# A minibinder along the helices of a MarR-type protein

The target was an HTH marR-type domain-containing protein from Desulfovibrionaceae. All structures and changes in binding described here were computed, and none was checked by measurement.

Target sequence: MPISDQRKRTSGAPESSVDMKIKEQSDTPSRPNGHATGHDLHDLFQDVFALHVSLSAAMDSVHEHAGLRTPQVRVANRLSDGPATVPHVATDLAVSRQYVQTVCNELQEQGLMEFVENPRHKRSKLVALTEKGQKALAQTRENEAAFIQQSLPDICSRQVTEASALLRELRERMEETRFEGRENS

Starting binder, 69 residues: SALSSQEYMLDMMADFARKQVKNNPEGQEELQELEKKLADAIKSKDEDETMTRFHELHDLLVELVRRNQ

Predicted structure:
Amino acid sequence: MPISDQRKRTSGAPESSVDMKIKEQSDTPSRPNGHATGHDLHDLFQDVFALHVSLSAAMDSVHEHAGLRTPQVRVANRLSDGPATVPHVATDLAVSRQYVQTVCNELQEQGLMEFVENPRHKRSKLVALTEKGQKALAQTRENEAAFIQQSLPDICSRQVTEASALLRELRERMEETRFEGRENS
Amino acid sequence: SALSSQEYMLDMMADFARKQVKNNPEGQEELQELEKKLADAIKSKDEDETMTRFHELHDLLVELVRRNQ
């Protein structure tokens, strides 16, 4: 029974029938009850992805100044939580095992990472940051923060706090939706 | 109809990428070739190939943004 308000769902339909890029200029105001539509949220998710890619591109110069590629910073950040196997790192970063192995080899060549024996499993080596690697990562984090501050000096602090809370809530609820779907089957 | 999470991610990346290559025929070819490889990997359910192609597509998107700066 379609008891839900059909108008929420159809507010973006006219723009979607033309060109999906045009609908970023919505001609429909927000709903009076203060609830975003599914189309509003979908557009937000696309904006989040676009921001991630654009930020990654901007960070390349910051990382290159520290002698690192952005993929190396991603792996190093994970290893700052402690040593892990290559498969574990790959799972945590949602990348292939070969991707992680290639990055770890590069870090090792730079003296930033080492393979160590796994005392719990002799055939499964751990990857860990060296002291040099920890210092390089710390410097990179400082450089990232400085670049962002210089590039975006006038962003409203309240908006940042509200956006951060919203994004966290959305991520958590999307994760719960999959879990709840399994419970209802 | 519901798409797999991998197909959803591919569609989102492709939408972003098309904006980056609007006036760049070489970039359009790079994108089209990689999108096809990724879609094929998803369809074949080859997990390692799929992850590799997603990573390559992500790196291409970052490079395309850098080219436009």

The binder rested on the target through helices 1 and 3. From helix 1, Tyr8, Met12, Met13, Asp15 and Phe16 met the target's His42, Gln46, Phe49, Ala50 and Val53. Helix 3 ran from Met51 and His55, by the target's Val95, Ser96 and Tyr99, past His58, Leu61, Val62 and Val65, to Arg66 beside the target's Asp60 and Glu64.

Each design was made from, and compared with, the best one so far, called the template. Replacements always refer to binder positions.

## Helix 3 and the Phe49 patch

The first replacement was histidine 55 to glutamine, where the ring had packed and hydrogen-bonded against the target's Tyr99. This design came out ahead in the prediction and became the template. Gln55 kept the packing without the hydrogen bond, so the contacts did not explain the gain.

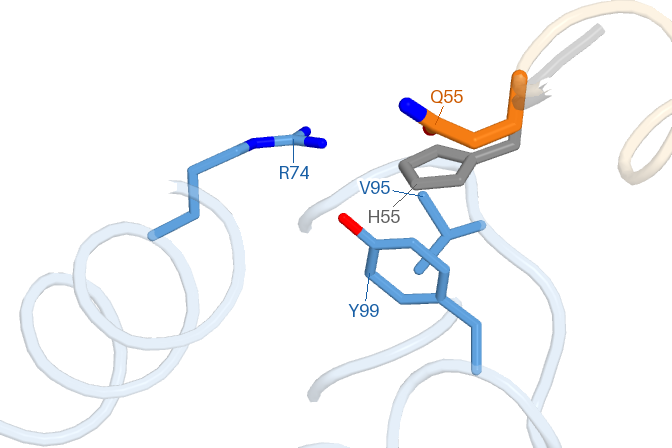
Histidine 55 to glutamine near the target's Arg74, Val95 and Tyr99, with the old side chain gray, the new one orange and target residues blue. The close-ups each come from a single predicted structure, whose polar contacts are dashed; the text counts only contacts that most of the models share.

Next, phenylalanine 16 to isoleucine was paired with valine 62 to tyrosine. Phe16 had covered the target's Phe49, Ala50 and Val53, and Val62 had lain against its Ser56 and Ala57. The pair was predicted to destabilize the complex, and the binder could not be placed reliably. Lost aromatic packing at 16 or crowding at 62 could have been responsible.

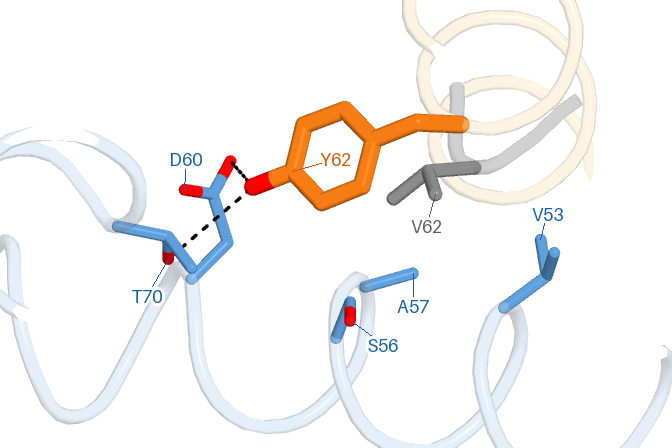
Valine 62 to tyrosine, with the target's Val53, Ser56, Ala57 and Asp60.

Arginine 66 to methionine changed a residue that, in the template, packed against the target's Ala57 and Asp60, hydrogen-bonded to Ser61 and formed a salt bridge with Glu64. Predicted binding stayed about the same, and the template stood. Met66 retained only the packing, suggesting that the polar links added little, perhaps because water competes for them.

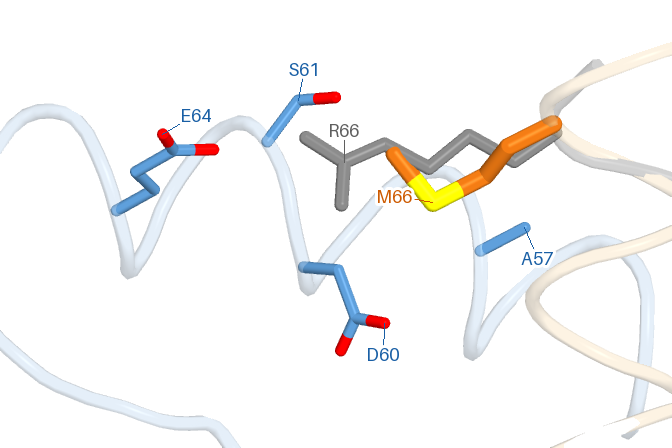
Arginine 66 to methionine, with the target's Ala57, Asp60, Ser61 and Glu64.

Another design combined methionine 51 to glutamine with histidine 58 to lysine. Met51 had touched the target's Val95, and His58 had hydrogen-bonded to its His52. The result was a poorer predicted binder. Gln51 only grazed the target's Ala94–Ser96 loop and Lys58 found no lasting partner, although the binder's Met9 gained contact with Phe49. Either weakened site could have mattered.

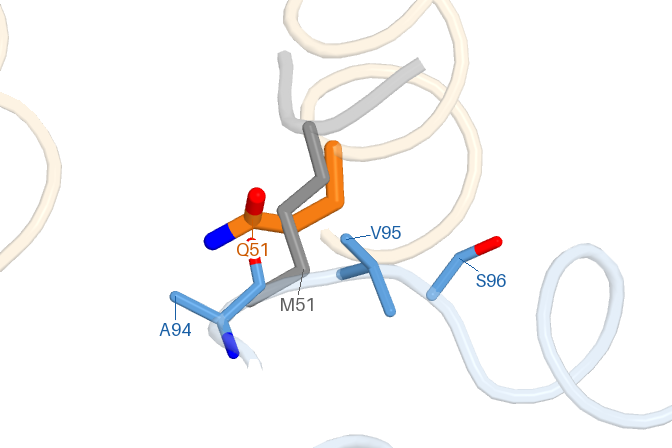
Methionine 51 to glutamine beside the target's Ala94, Val95 and Ser96.

Methionine 51 to leucine altered the same contact with the target's Val95. The prediction hardly moved, and Met51 stayed. Leu51 reached Val95 and Ser96, one hydrophobic side chain apparently standing in for another.

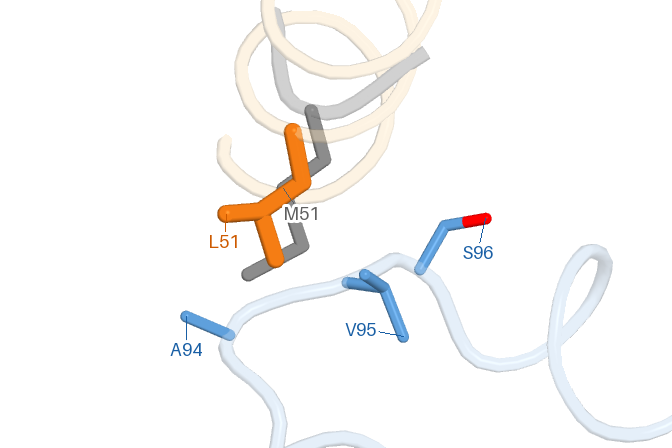
Methionine 51 to leucine, with the target's Ala94, Val95 and Ser96.

## The ends and middle of the helix 3 face

Arginine 66 to asparagine shortened the side chain that had spanned the target's Ala57 to Glu64. The design drew level with the template in the prediction and was not kept. Asn66 touched only Ala57, and the binder's Val65 left the target's Val53. The charge at 66 again seemed dispensable.

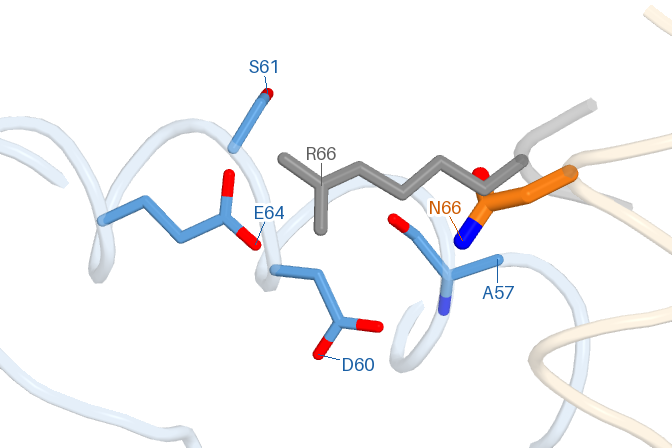
Arginine 66 to asparagine near the target's Ala57, Asp60, Ser61 and Glu64.

Glutamine 55 to leucine and arginine 66 to lysine came together, changing the contacts with the target's Tyr99 and its Ala57–Glu64 stretch. Modelled binding was essentially unchanged, so neither was retained. Leu55 packed against Val95 instead of Tyr99, while Lys66 touched Ala57 and formed salt bridges with Asp60 and Glu64. The binder's Val65 again lost Val53. Opposing effects may have cancelled.

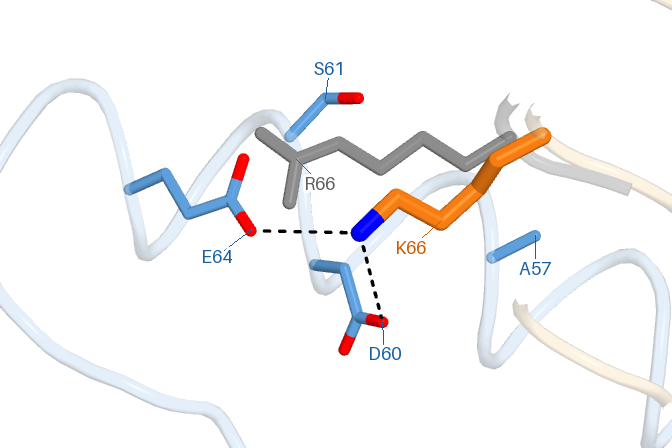
Arginine 66 to lysine, with the target's Ala57, Asp60, Ser61 and Glu64.

Methionine 51 to glutamine was then made alone, at the contact with the target's Val95. It left predicted binding about where it was and was set aside. The binder shifted, and Gln51 merely brushed Val95 and Ser96. This tolerance pointed to Lys58 as the likelier liability in the earlier pair.

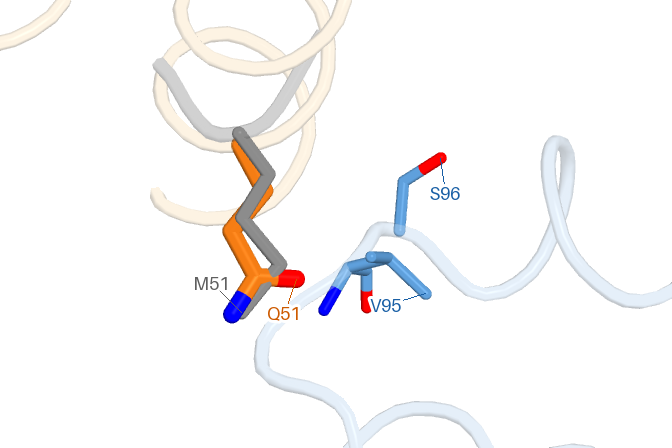
Methionine 51 to glutamine beside the target's Val95 and Ser96.

Valine 62 to threonine put a hydroxyl where the valine met the target's Ser56 and Ala57. The modelled interface held steady, and the template remained. Thr62 kept those contacts, probably because it shares valine's branched shape, though the binder's Val65 lost Val53.

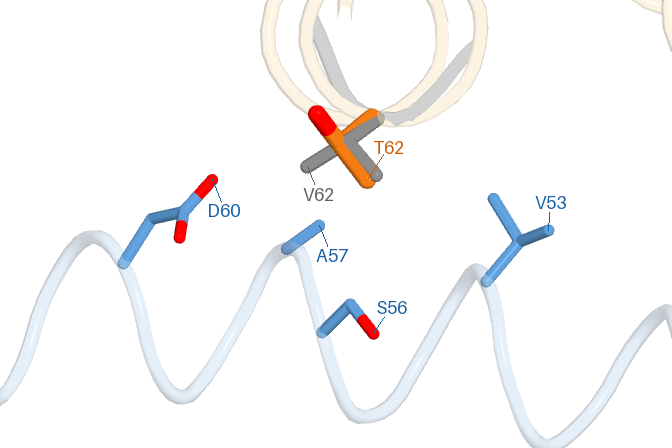
Valine 62 to threonine, with the target's Val53, Ser56, Ala57 and Asp60.

Arginine 66 to histidine revisited the links to the target's Ala57, Asp60, Ser61 and Glu64. Predicted affinity was similar once more, and arginine stayed. His66 packed against Ala57 and Asp60, hydrogen-bonding to the former's backbone and to the latter, while the binder's Val65 slipped off Val53. The position appeared to accept very different chemistries.

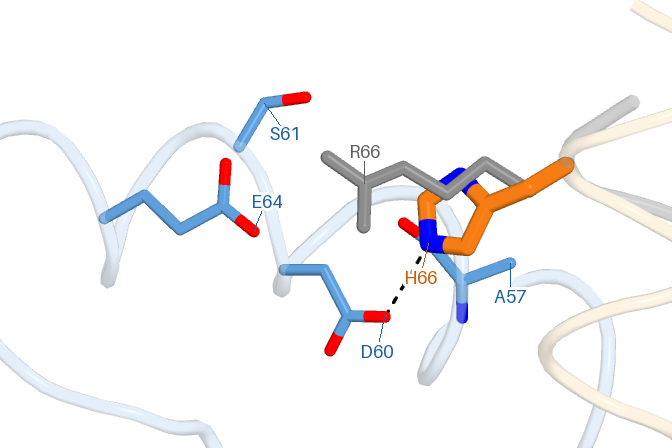
Arginine 66 to histidine among the target's Ala57, Asp60, Ser61 and Glu64.

Glutamine 55 to leucine, on its own, replaced the residue lying against the target's Tyr99. The design fell behind in the prediction, with no dependable binding arrangement. Leucine may suit this site less well than a polar amide, but why it had been tolerated alongside Lys66 was unclear.

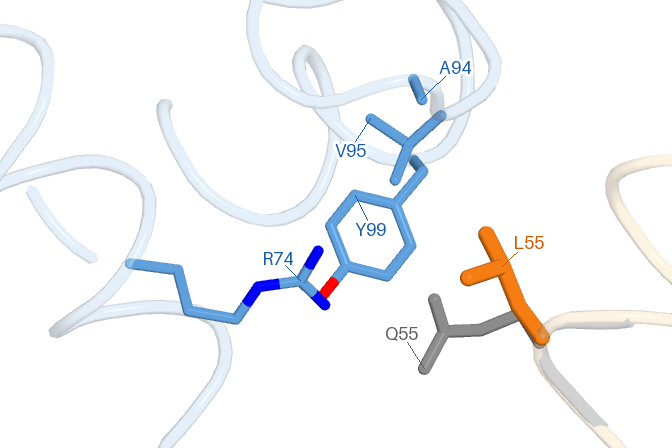
Glutamine 55 to leucine, with the target's Arg74, Ala94, Val95 and Tyr99.

Methionine 51 to glutamine was next joined by valine 65 to leucine. Met51 had touched the target's Val95, and Val65 its Val53 and Ala57. This design was predicted to bind more weakly. Gln51 met Ser96, and Leu65 kept Val53 but exchanged Ala57 for Ser54. Since Gln51 alone had been neutral, the longer leucine was probably the poor fit.

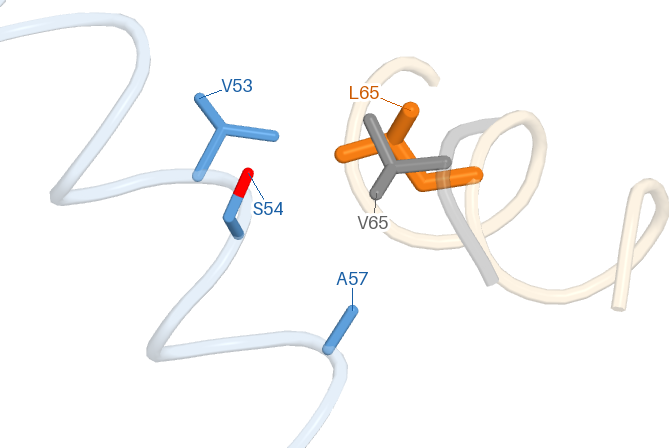
Valine 65 to leucine, with the target's Val53, Ser54 and Ala57.

## Around the target's Phe49 and Val53

In helix 1, methionine 12 to isoleucine changed a residue resting on the target's Gln46 and Phe49. The modelled interface improved, making this the new template. The binder moved, and Ile12 packed against Phe49 alone. A stiffer, branched side chain may have settled better against that ring.

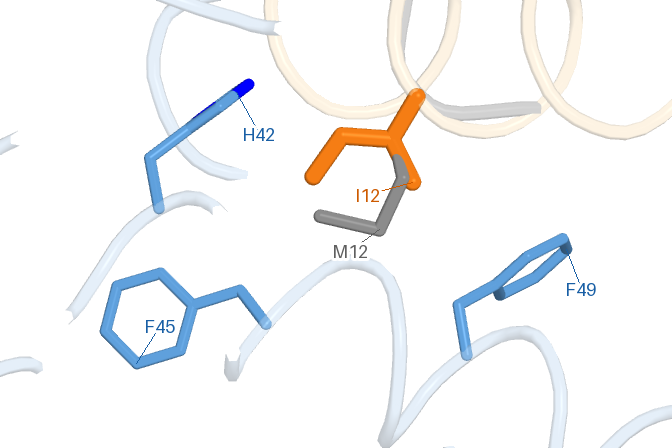
Methionine 12 to isoleucine near the target's His42, Phe45 and Phe49, with the old binder laid onto the new pose.

Tyrosine 8 to lysine accompanied valine 62 to asparagine. Tyr8 had packed and hydrogen-bonded against the target's His42, and Val62 had contacted its Ser56 and Ala57. The modelled interface deteriorated sharply, leaving the binder's position uncertain. Losing the ring at 8 or the branched shape at 62 was a plausible cause, but the two were not separated.

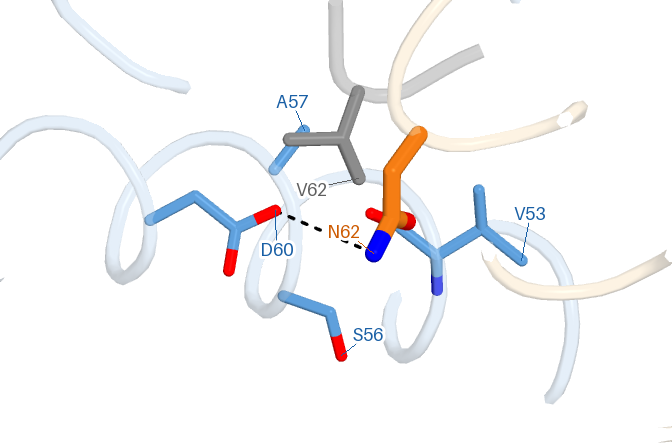
Valine 62 to asparagine, with the target's Val53, Ser56, Ala57 and Asp60.

Leucine 61 to asparagine placed a polar amide where the leucine had touched the target's Phe49. It was predicted to stabilize the complex and was carried forward. In a shifted pose, Asn61 reached both Phe49 and Val53. Polarity is an odd match for these hydrophobic partners, so the smaller side chain may simply have let the helix seat better.

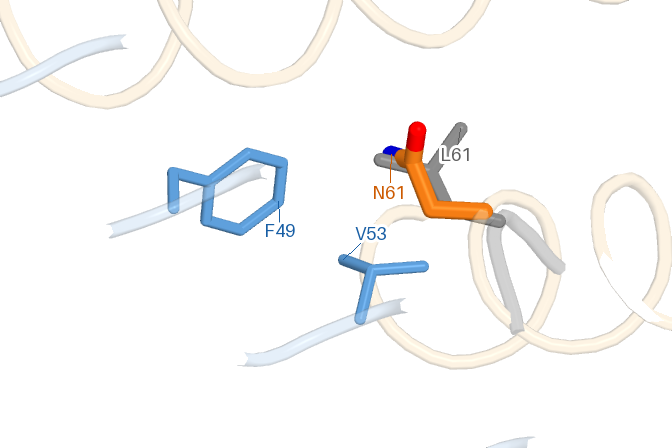
Leucine 61 to asparagine beside the target's Phe49 and Val53.

Methionine 51 to leucine was then combined with histidine 58 to phenylalanine. Met51 had lain on the target's Val95 and Ser96, while His58 had packed and hydrogen-bonded against its His52. The design was predicted to bind more tightly, and both replacements entered the template. The binder shifted again, with Leu51 along Ala94, Val95 and Ser96, and Phe58 across Phe49, His52, Val53 and Ser56. Broader nonpolar packing by Phe58 was the likelier cause, although Leu51 had proved neutral only on an earlier template.

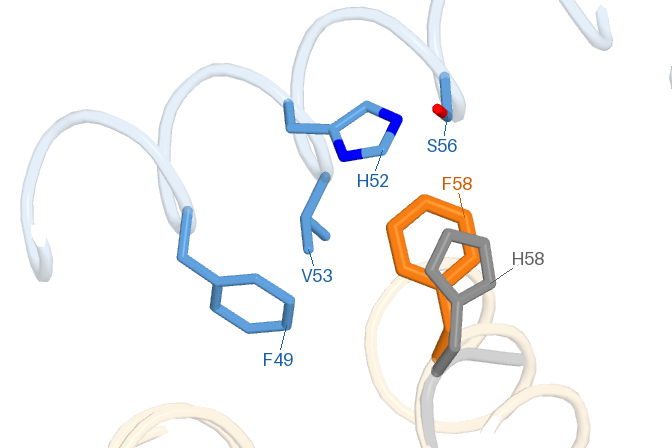
Histidine 58 to phenylalanine, with the target's Phe49, His52, Val53 and Ser56.

Asparagine 61 to aspartate introduced a charge at the contact with the target's Phe49 and Val53. The design came out far behind in the prediction. Asp61 touched the same residues from a shifted pose, suggesting that the cost lay in stripping water from a carboxylate beside nonpolar side chains.

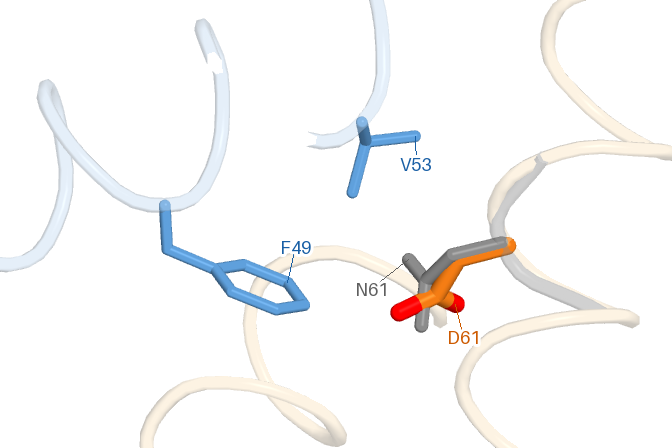
Asparagine 61 to aspartate by the target's Phe49 and Val53, with the old binder laid onto the new pose.

## The resulting interface

The best design carried Ile12, Leu51, Gln55, Phe58 and Asn61. It was a far better predicted binder than the start, and its interface was modelled with confidence.

Final binder: SALSSQEYMLDIMADFARKQVKNNPEGQEELQELEKKLADAIKSKDEDETLTRFQELFDLNVELVRRNQ

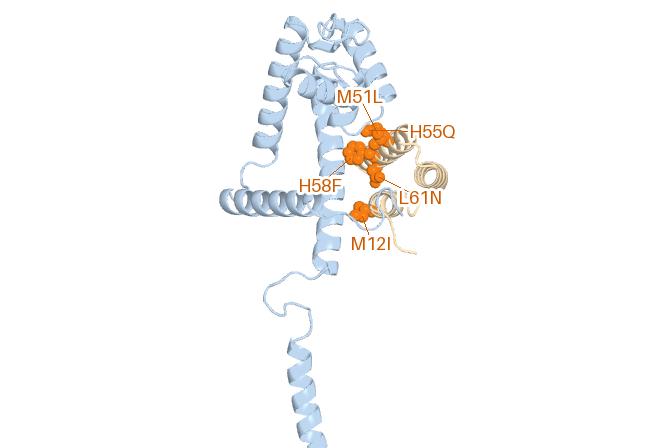
The whole final complex, with the target pale blue, the binder pale orange and side chains that differ from the start as orange spheres.

The predictions favored close, uncharged packing around the target's Phe49 and Val53: branched Ile12, aromatic Phe58 and small, neutral Asn61, supported by Met13 and Phe16. Compact side chains suited the surface around the target's Ala57, with valine or threonine at binder position 62 and valine at 65. Toward the edges, the favored design kept Tyr8 against the target's His42 and Gln55 against its Tyr99, while positions 51 and 66 tolerated varied side chains.

The clearest thing to avoid was a negative charge at 61. The predictions also argued against leucine alone at 55 and, less directly, lysine at 58 and leucine at 65. Isoleucine 16 with tyrosine 62, and lysine 8 with asparagine 62, were disfavored as pairs.